# Designing a minibinder for a Bacillota NUDIX hydrolase

The target is a NUDIX hydrolase from Bacillota.

Target sequence: MDLTFQTSEGKFNYRVGAIIINKGNILVVKNHESTYFYSVGGRVHFNETCEEAVKREVKEELGIDMEIDRAVFFHEQFFNEKDSKEHFHEISIYYLMKVTPKIKDIICSSLTENGIEEELIWLPIDSLENHVVFPRFFATELSNLPTSMKNIVDIQNR

Starting binder sequence: MTLIERLKKEVKKLVIEHNKLYLEIIDNDDDKELKKKQLKVYNKMFAVRREYDEARAKEKERRNKQ

Computed backbone of the complex, before any changes:
Amino acid sequence: MDLTFQTSEGKFNYRVGAIIINKGNILVVKNHESTYFYSVGGRVHFNETCEEAVKREVKEELGIDMEIDRAVFFHEQFFNEKDSKEHFHEISIYYLMKVTPKIKDIICSSLTENGIEEELIWLPIDSLENHVVFPRFFATELSNLPTSMKNIVDIQNR
Amino acid sequence: MTLIERLKKEVKKLVIEHNKLYLEIIDNDDDKELKKKQLKVYNKMFAVRREYDEARAKEKERRNKQ
């Protein structure tokens, strides 16, 4: 069960993201129903730690096991979903993953349970500002990763 | 085959080639011809992706008018 719930004031999401960087490139996801790229990751499950969640999401999306280097971003986001007008309060924790030669074994195309095709794509970090990539802070923060967890707050609507 | 279906197939092909060339460059980072090829594939991948996204947006707009 995902850690997401509806309230009278809006919807809460608790998510994790994996930052997988090799030689100046980051691995991101694109599905065929969106115009944007987004991080590897997903919602945390009930009774799951965030470290367990990010490892599970990496295994599910990439088909390989990866270890965590460290937590690097704590992200708070307040926004309205454009089509539904639903208000979101979202907390996400981003982990830098340890890269090994196993990245050559990544399965770059997959189907979700709902039949939506997703593709994994290596993008140069210095080109991210030329694309729509979520979270938006990837375009500015990945060139100089923090040594300890950095708090990032995005307030688009509250 | 529709335009959207053709563009989707071309995007998928280009993504596969782009990722393959990226991994080859990791092992051959002094190969300038490989890097030149990778840049061409990268640029075409995004050009076709843009075309695909535009085609999908036009189809969505068409359905909303009906």
């Amino acid at each position: 069960m995902d850690l997401t719930f509806q309230t009278s004031e809006g919807k809460f999401n608790y998510r994790v993201g994996a930052i997988i960087i090799n030689k100046g490139n980051i691995l991101v996801v694109k599905n065929h129903e969106s115009t944007y790229f987004y991080s590897v990751g997903g919602r945390v499950h009930f009774n799951e730690t965030c470290e367990e969640a990010v490892k599970r999401e990496v295994k599910e999306e990439l088909g390989i096991d990866m270890e965590i280097d460290r937590a690097v971003f704590f992200h708070e986001q307040f926004f309205n979903e454009k089509d539904s007008k639903e208000h979101f309060h979202e907390i996400s924790i981003y982990y830098l993953m340890k890269v090994t030669p196993k990245i050559k074994d990544i399965i770059c195309s997959s189907l979700t349970e709902n039949g939506i095709e997703e593709e994994l794509i290596w993008l140069p970090i210095d080109s991210l500002e030329n694309h729509v990539v979520f979270p938006r802070f990837f375009a500015t923060e990945l060139s100089n990763l923090p040594t300890s967890m950095k708090n990032i707050v995005d307030i688009q609507n509250r | 085959m529709t335009l959207i279906e053709r563009l989707k197939k071309e995007v998928k092909k280009l993504v596969i080639e782009h990722n393959k060339l990226y991994l080859e460059i990791i092992d051959n980072d002094d190969d300038k011809e490989l890097k030149k090829k990778q840049l061409k594939v990268y640029n075409k991948m995004f050009a076709v992706r843009r075309e695909y996204d535009e085609a999908r947006a036009k189809e969505k707009e068409r359905r909303n008018k009906q």

Every structure and binding effect described here is a computer prediction, not a measurement.

## The edges of the interface

The first variant makes the change A57I in the binder's helix 2, where alanine has no lasting contact with the target. It outperforms the start in silico and becomes the working design. I57 only grazes target T35, but binder Y52 gains a hydrogen bond to target H32, and binder D53 a salt bridge to target K30. The larger side chain may help settle this end of the helix.

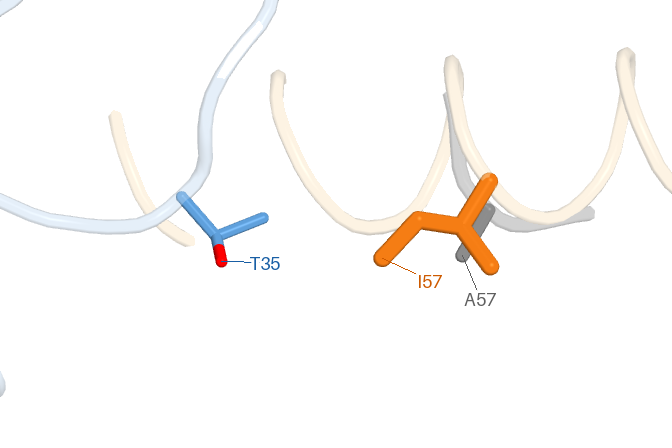
A57I beside target T35, with the old side chain gray, the new one orange and the target's residues blue. Only one of the repeated predictions is pictured each time, with dashes for its possible hydrogen bonds; a bond that most other predictions lack is treated as absent in the text.

Next come K8T and Y42W. In helix 1, K8 touches target H32 and pairs with E117; in helix 2, Y42 meets target P124 and hydrogen-bonds to S127 and H131. The calculation strongly disfavors the variant and finds no reliable complex. Losing the charge or replacing the phenol with a bulkier indole could be responsible.

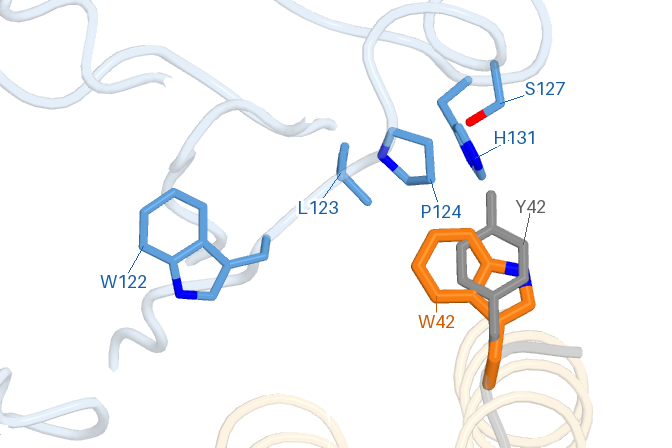
Y42W with target W122, L123, P124, S127 and H131.

L23F enlarges a helix 1 residue that rests against target K104. The change is predicted to be beneficial and joins the working design. F23 keeps that contact and also reaches target I103 and W122, so the ring probably covers a nonpolar patch that leucine leaves partly open.

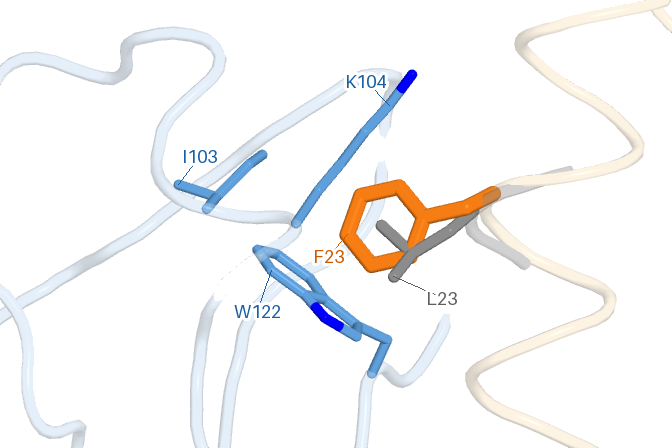
L23F with target I103, K104 and W122.

D27E lengthens the acid paired with target K104, while R56V removes an arginine that lies against target E33 and hydrogen-bonds to the backbone of H32 and S34. This variant underperforms in silico. E27 preserves the salt bridge, but V56 loses touch with the target, making it the likelier cause.

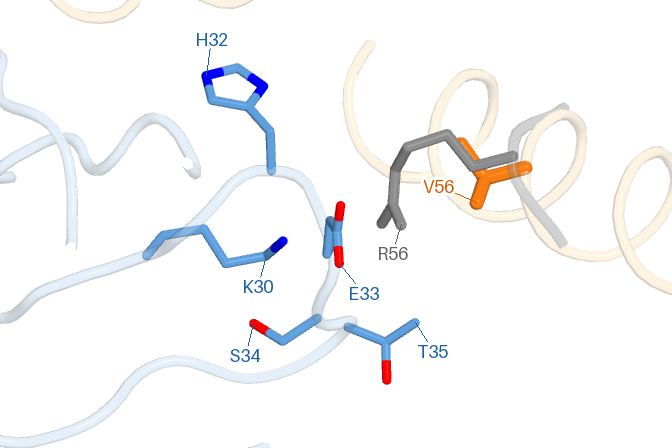
R56V with target K30 and the H32–T35 loop.

## The target's W122 strand and the flanking contacts

Binder H18 hydrogen-bonds to the backbone of target W122, and binder F46 sits against target F37, L123 and H131. Changing them together, as H18W and F46Q, is predicted to be strongly deleterious. No dependable binding geometry emerges. Tryptophan may crowd the strand, or glutamine may suit the largely nonpolar patch poorly.

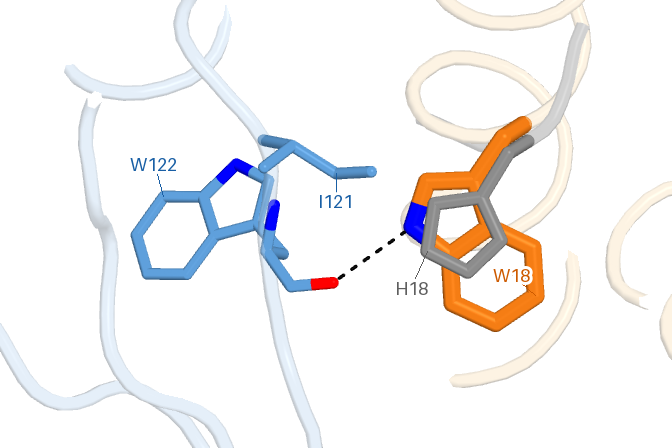
H18W with target I121 and W122.

N19D alters an amide that hydrogen-bonds to the backbone of target L120 and W122, and R56F replaces the arginine on the target's H32 loop. The variant falls far short of the working design in silico, with no credible docking. Neither new side chain can donate a hydrogen bond to a backbone carbonyl, which may explain the result.

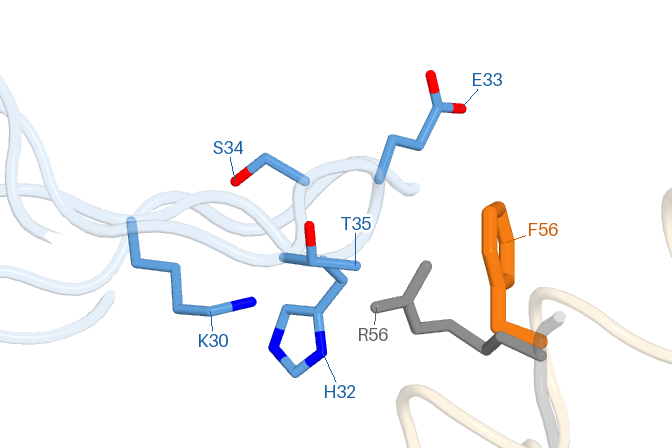
R56F with target K30 and the H32–T35 loop.

F23R puts a charge where the ring meets target I103, K104 and W122, and R56L again replaces the loop-binding arginine. The calculation heavily disfavors the pair and cannot place the binder with certainty. R23 could be repelled by target K104, while leucine cannot supply arginine's hydrogen bonds.

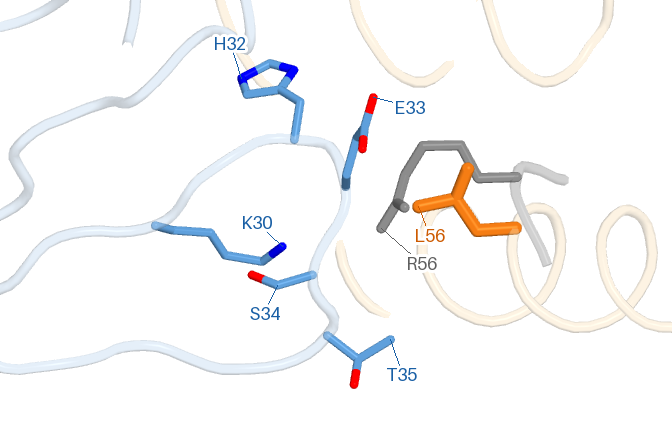
R56L with target K30 and the H32–T35 loop.

The next variant combines I26Q, at a residue touching target K23, with Y42H, at one hydrogen-bonded to target H131. It underperforms by a wide margin in silico. Q26 keeps its neighbor and adds a hydrogen bond to target N22, whereas H42 merely brushes target P124. The shorter ring at 42 is the more plausible liability.

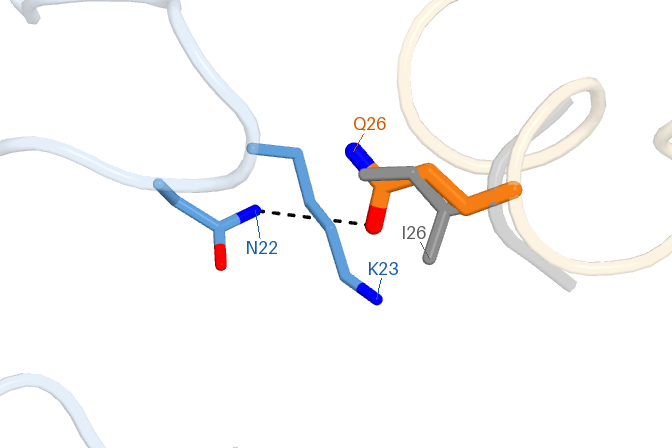
I26Q with target N22 and K23.

F46L, on its own, shrinks the side chain facing target F37, L123 and H131. It is predicted to be deleterious, so the working design keeps F46. Leucine reaches only target H131, suggesting that it underfills the patch in this setting.

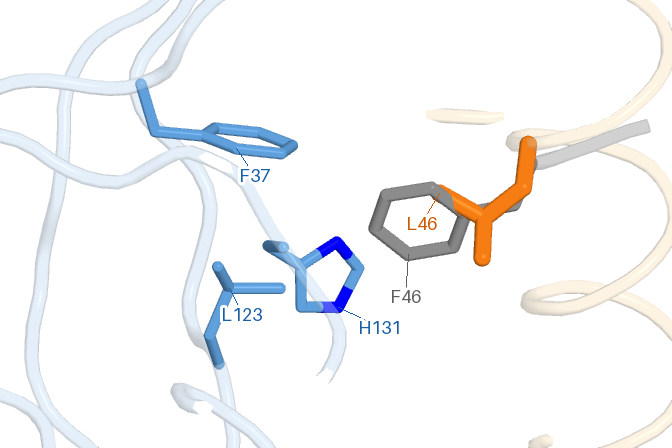
F46L with target F37, L123 and H131.

## Helix 1 and its neighbors

N19H replaces the amide bonded to the backbone of target L120 and W122, and I26Q returns at the contact with target K23. The calculation favors this variant, and both changes enter the working design. H19 hydrogen-bonds to target W122 and the K104 backbone while nestling against I106 and C108; Q26 again bonds to target N22. Histidine seems to bridge neighboring segments of the target, though its contribution cannot be separated from that of Q26.

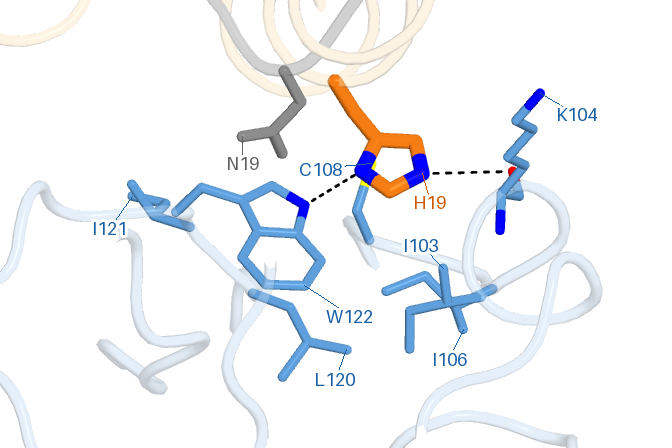
N19H with target K104, I106, C108, L120 and W122.

V15T, F23M and R49P arrive together. V15 contacts target C108, E119 and I121; F23 covers target I103, K104 and W122; and R49 pairs with target E119 and bonds to the N31 and S34 backbone. The predicted effect is severely deleterious. T15 loses target I121, M23 loses target W122, and P49 makes no persistent contact. Proline may also distort helix 2.

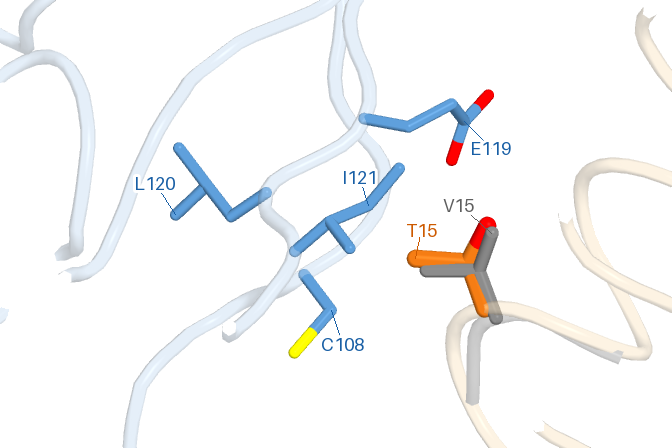
V15T with target C108, E119, L120 and I121.

Y22F removes the hydroxyl from a binder tyrosine that hydrogen-bonds to target N22 and lies against N25 and W122. With it comes Y42H, beside target P124. In silico, the variant greatly underperforms the working design. F22 retains the packing without the hydrogen bonding, and H42 again hardly reaches its neighbor. Both losses may contribute.

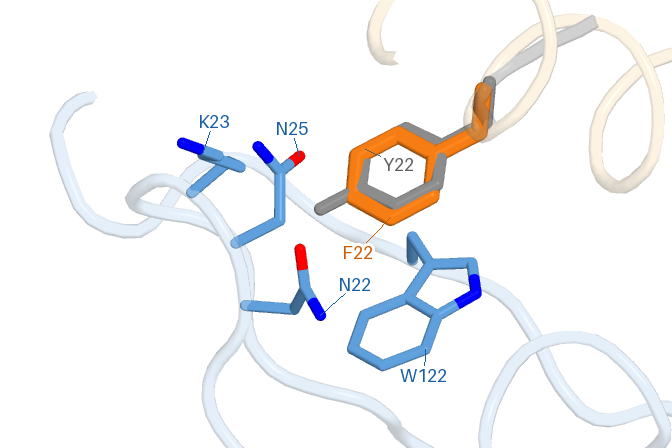
Y22F with target N22, K23, N25 and W122.

Another variant carries H18V, Y22R and Y52N. H18 now only skims target W122, Y22 engages target N22, N25 and W122, and Y52 touches and hydrogen-bonds to target H32. The calculation is strongly against the combination. R22 preserves much of tyrosine's contact pattern, but V18 is out of reach and N52 scarcely meets target H32. Lost aromatic surface is a possible explanation.

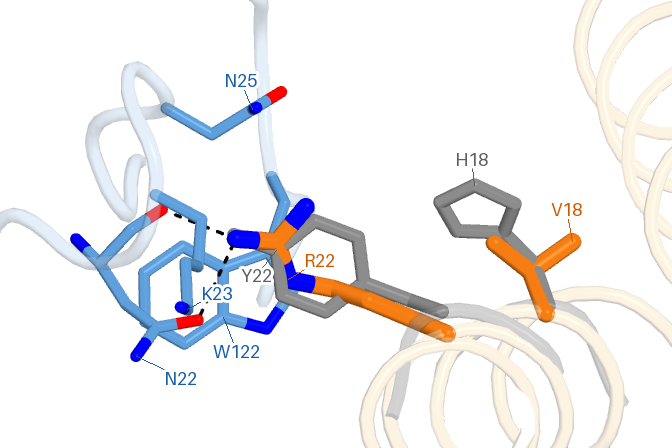
Y22R and H18V with target N22, K23, N25 and W122.

F23A strips away the ring that contacts target I103, K104 and W122. This change underperforms in silico. Alanine touches only target K104, and binder H19 loses its hydrogen bonding to that residue's backbone and to target W122. The ring therefore appears both to fill the patch and to help position H19.

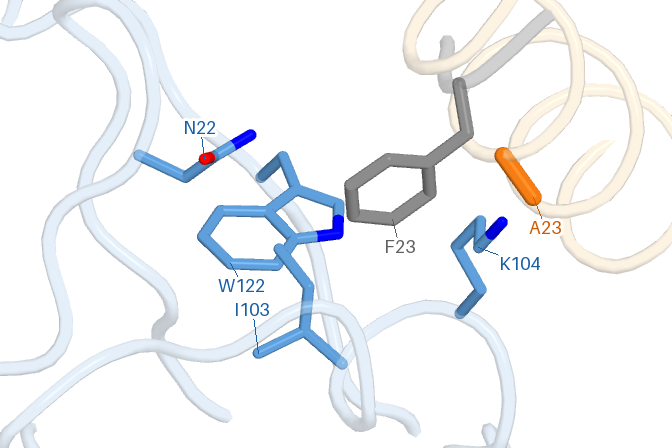
F23A with target N22, I103, K104 and W122.

K8R exchanges the base paired with target E117, and I16F enlarges a residue resting on target C108 and S109. The pair is predicted to be deleterious. R8 keeps the salt bridge, but F16 has only glancing contact with target C108, and binder H19 loses its hydrogen bonds. A poorly fitting ring may shift the helix.

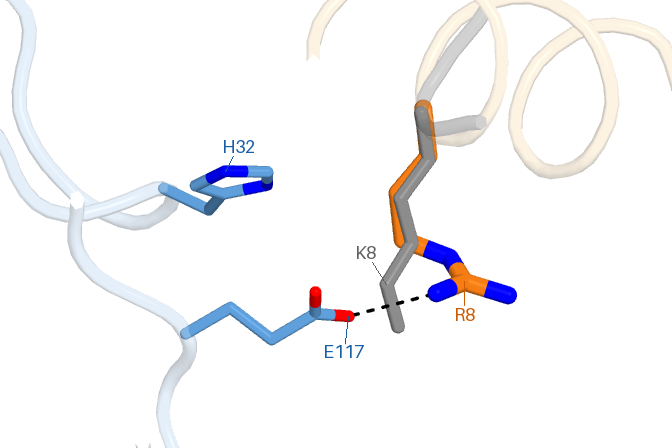
K8R with target H32 and E117.

I16K puts a charge at the contact with target C108 and S109, while Y22F again removes the hydroxyl facing target N22. The variant is disfavored by the calculation. K16 makes no stable contact, F22 packs without hydrogen bonding, and binder H19 again loses its bonds. Disturbed seating of helix 1 could account for this.

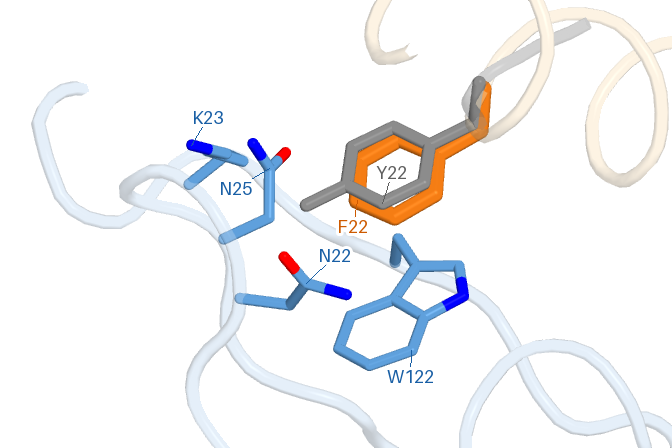
Y22F with target N22, K23, N25 and W122.

H19W and Y22K replace the histidine lodged among target K104, I106, C108 and W122 and the tyrosine bonded to target N22. The variant does far worse in silico, yielding no trustworthy complex. Tryptophan may be too large for the space, and lysine lacks a flat face to lay against target W122.

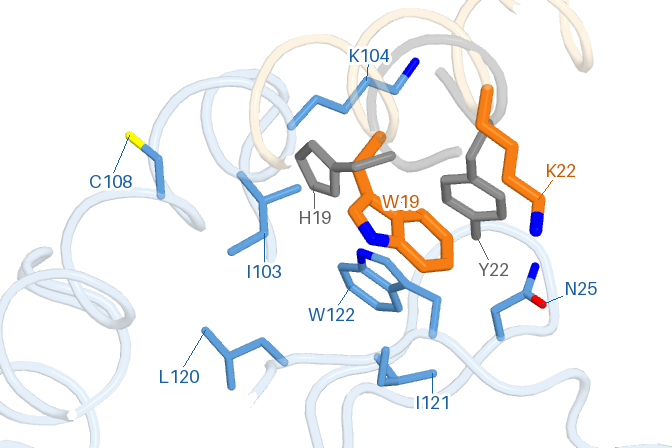
H19W and Y22K with target N25, K104, C108, L120 and W122.

## Helix 2 around the target's K30

F46L reappears, now with R49I and Y52F. F46 contacts target F37, L123 and H131, and Y52 hydrogen-bonds to target H32. R49 pairs with target E119 and bonds to the N31 and S34 backbone, but sits close to the target's positive K30. The variant outperforms the working design in silico, and all three changes are kept.

L46 touches only target H131, I49 rests against target K30, and F52 stays against target H32. Relief of charge repulsion at 49 may outweigh the lost polar contacts. Since F46L was disfavored alone, its partners may compensate for it or alter its surroundings.

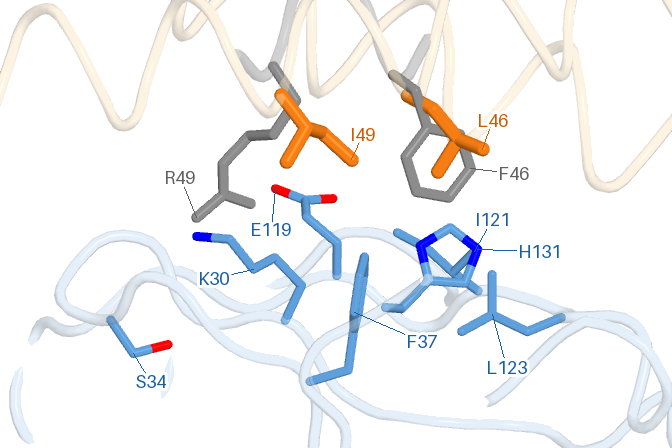
R49I and F46L with target K30, F37, E119, L123 and H131.

D53E lengthens an acid that pairs with target K30 and touches T35. The change is predicted to be neutral, and the working design keeps D53. E53 retains these contacts and adds packing against target K30, but binder R56 loses its bond to target S34 and binder I57 leaves target T35. The gain and losses may cancel.

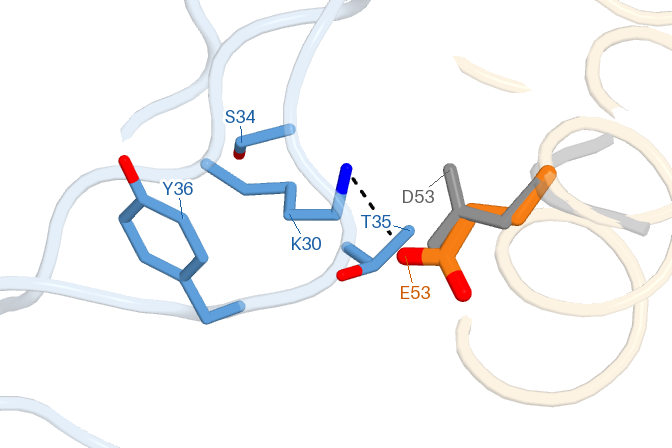
D53E with target K30, S34, T35 and Y36.

## What the target asks of a binder

The best design carries N19H, L23F, I26Q, F46L, R49I, Y52F and A57I. It far outperforms the start in silico, and its interface is predicted with confidence.

Final binder sequence: MTLIERLKKEVKKLVIEHHKLYFEIQDNDDDKELKKKQLKVYNKMLAVIREFDEARIKEKERRNKQ

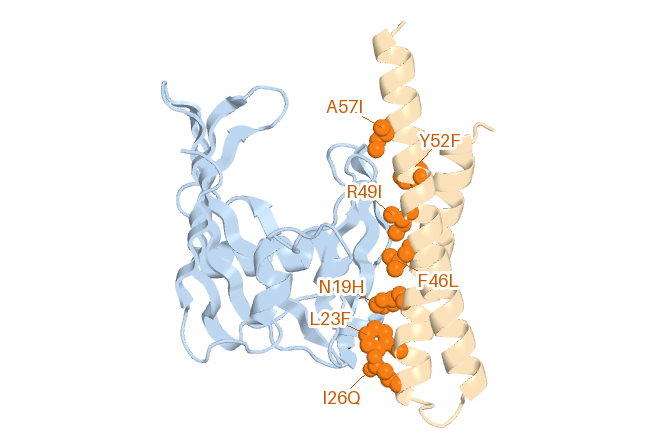
The final complex, with the target pale blue, the binder pale orange and the side chains that differ from the start as orange spheres.

On helix 1, the predictions favor a cluster around target W122: histidine at 19 for packing and hydrogen bonding, tyrosine at 22 to reach target N22, and phenylalanine at 23 to cover target I103 and K104. Binder Q26 adds a polar contact, and compact nonpolar V15 and I16 meet target C108. At the edges, binder K8 and K12 complement target E117, and binder D27 complements target K104.

On helix 2, they favor tyrosine at 42, a nonpolar residue at 46, isoleucine at 49 and an acid at 53 beside target K30, an aromatic ring at 52 against target H32, arginine at 56 along the loop backbone, and isoleucine at 57.

The calculations argue against shrinking position 23 or, on its own, position 46. Less certainly, because these changes came only in combinations, they discourage histidine or tryptophan at 42, aspartate or tryptophan at 19, proline at 49, and replacing I16, Y22 or R56.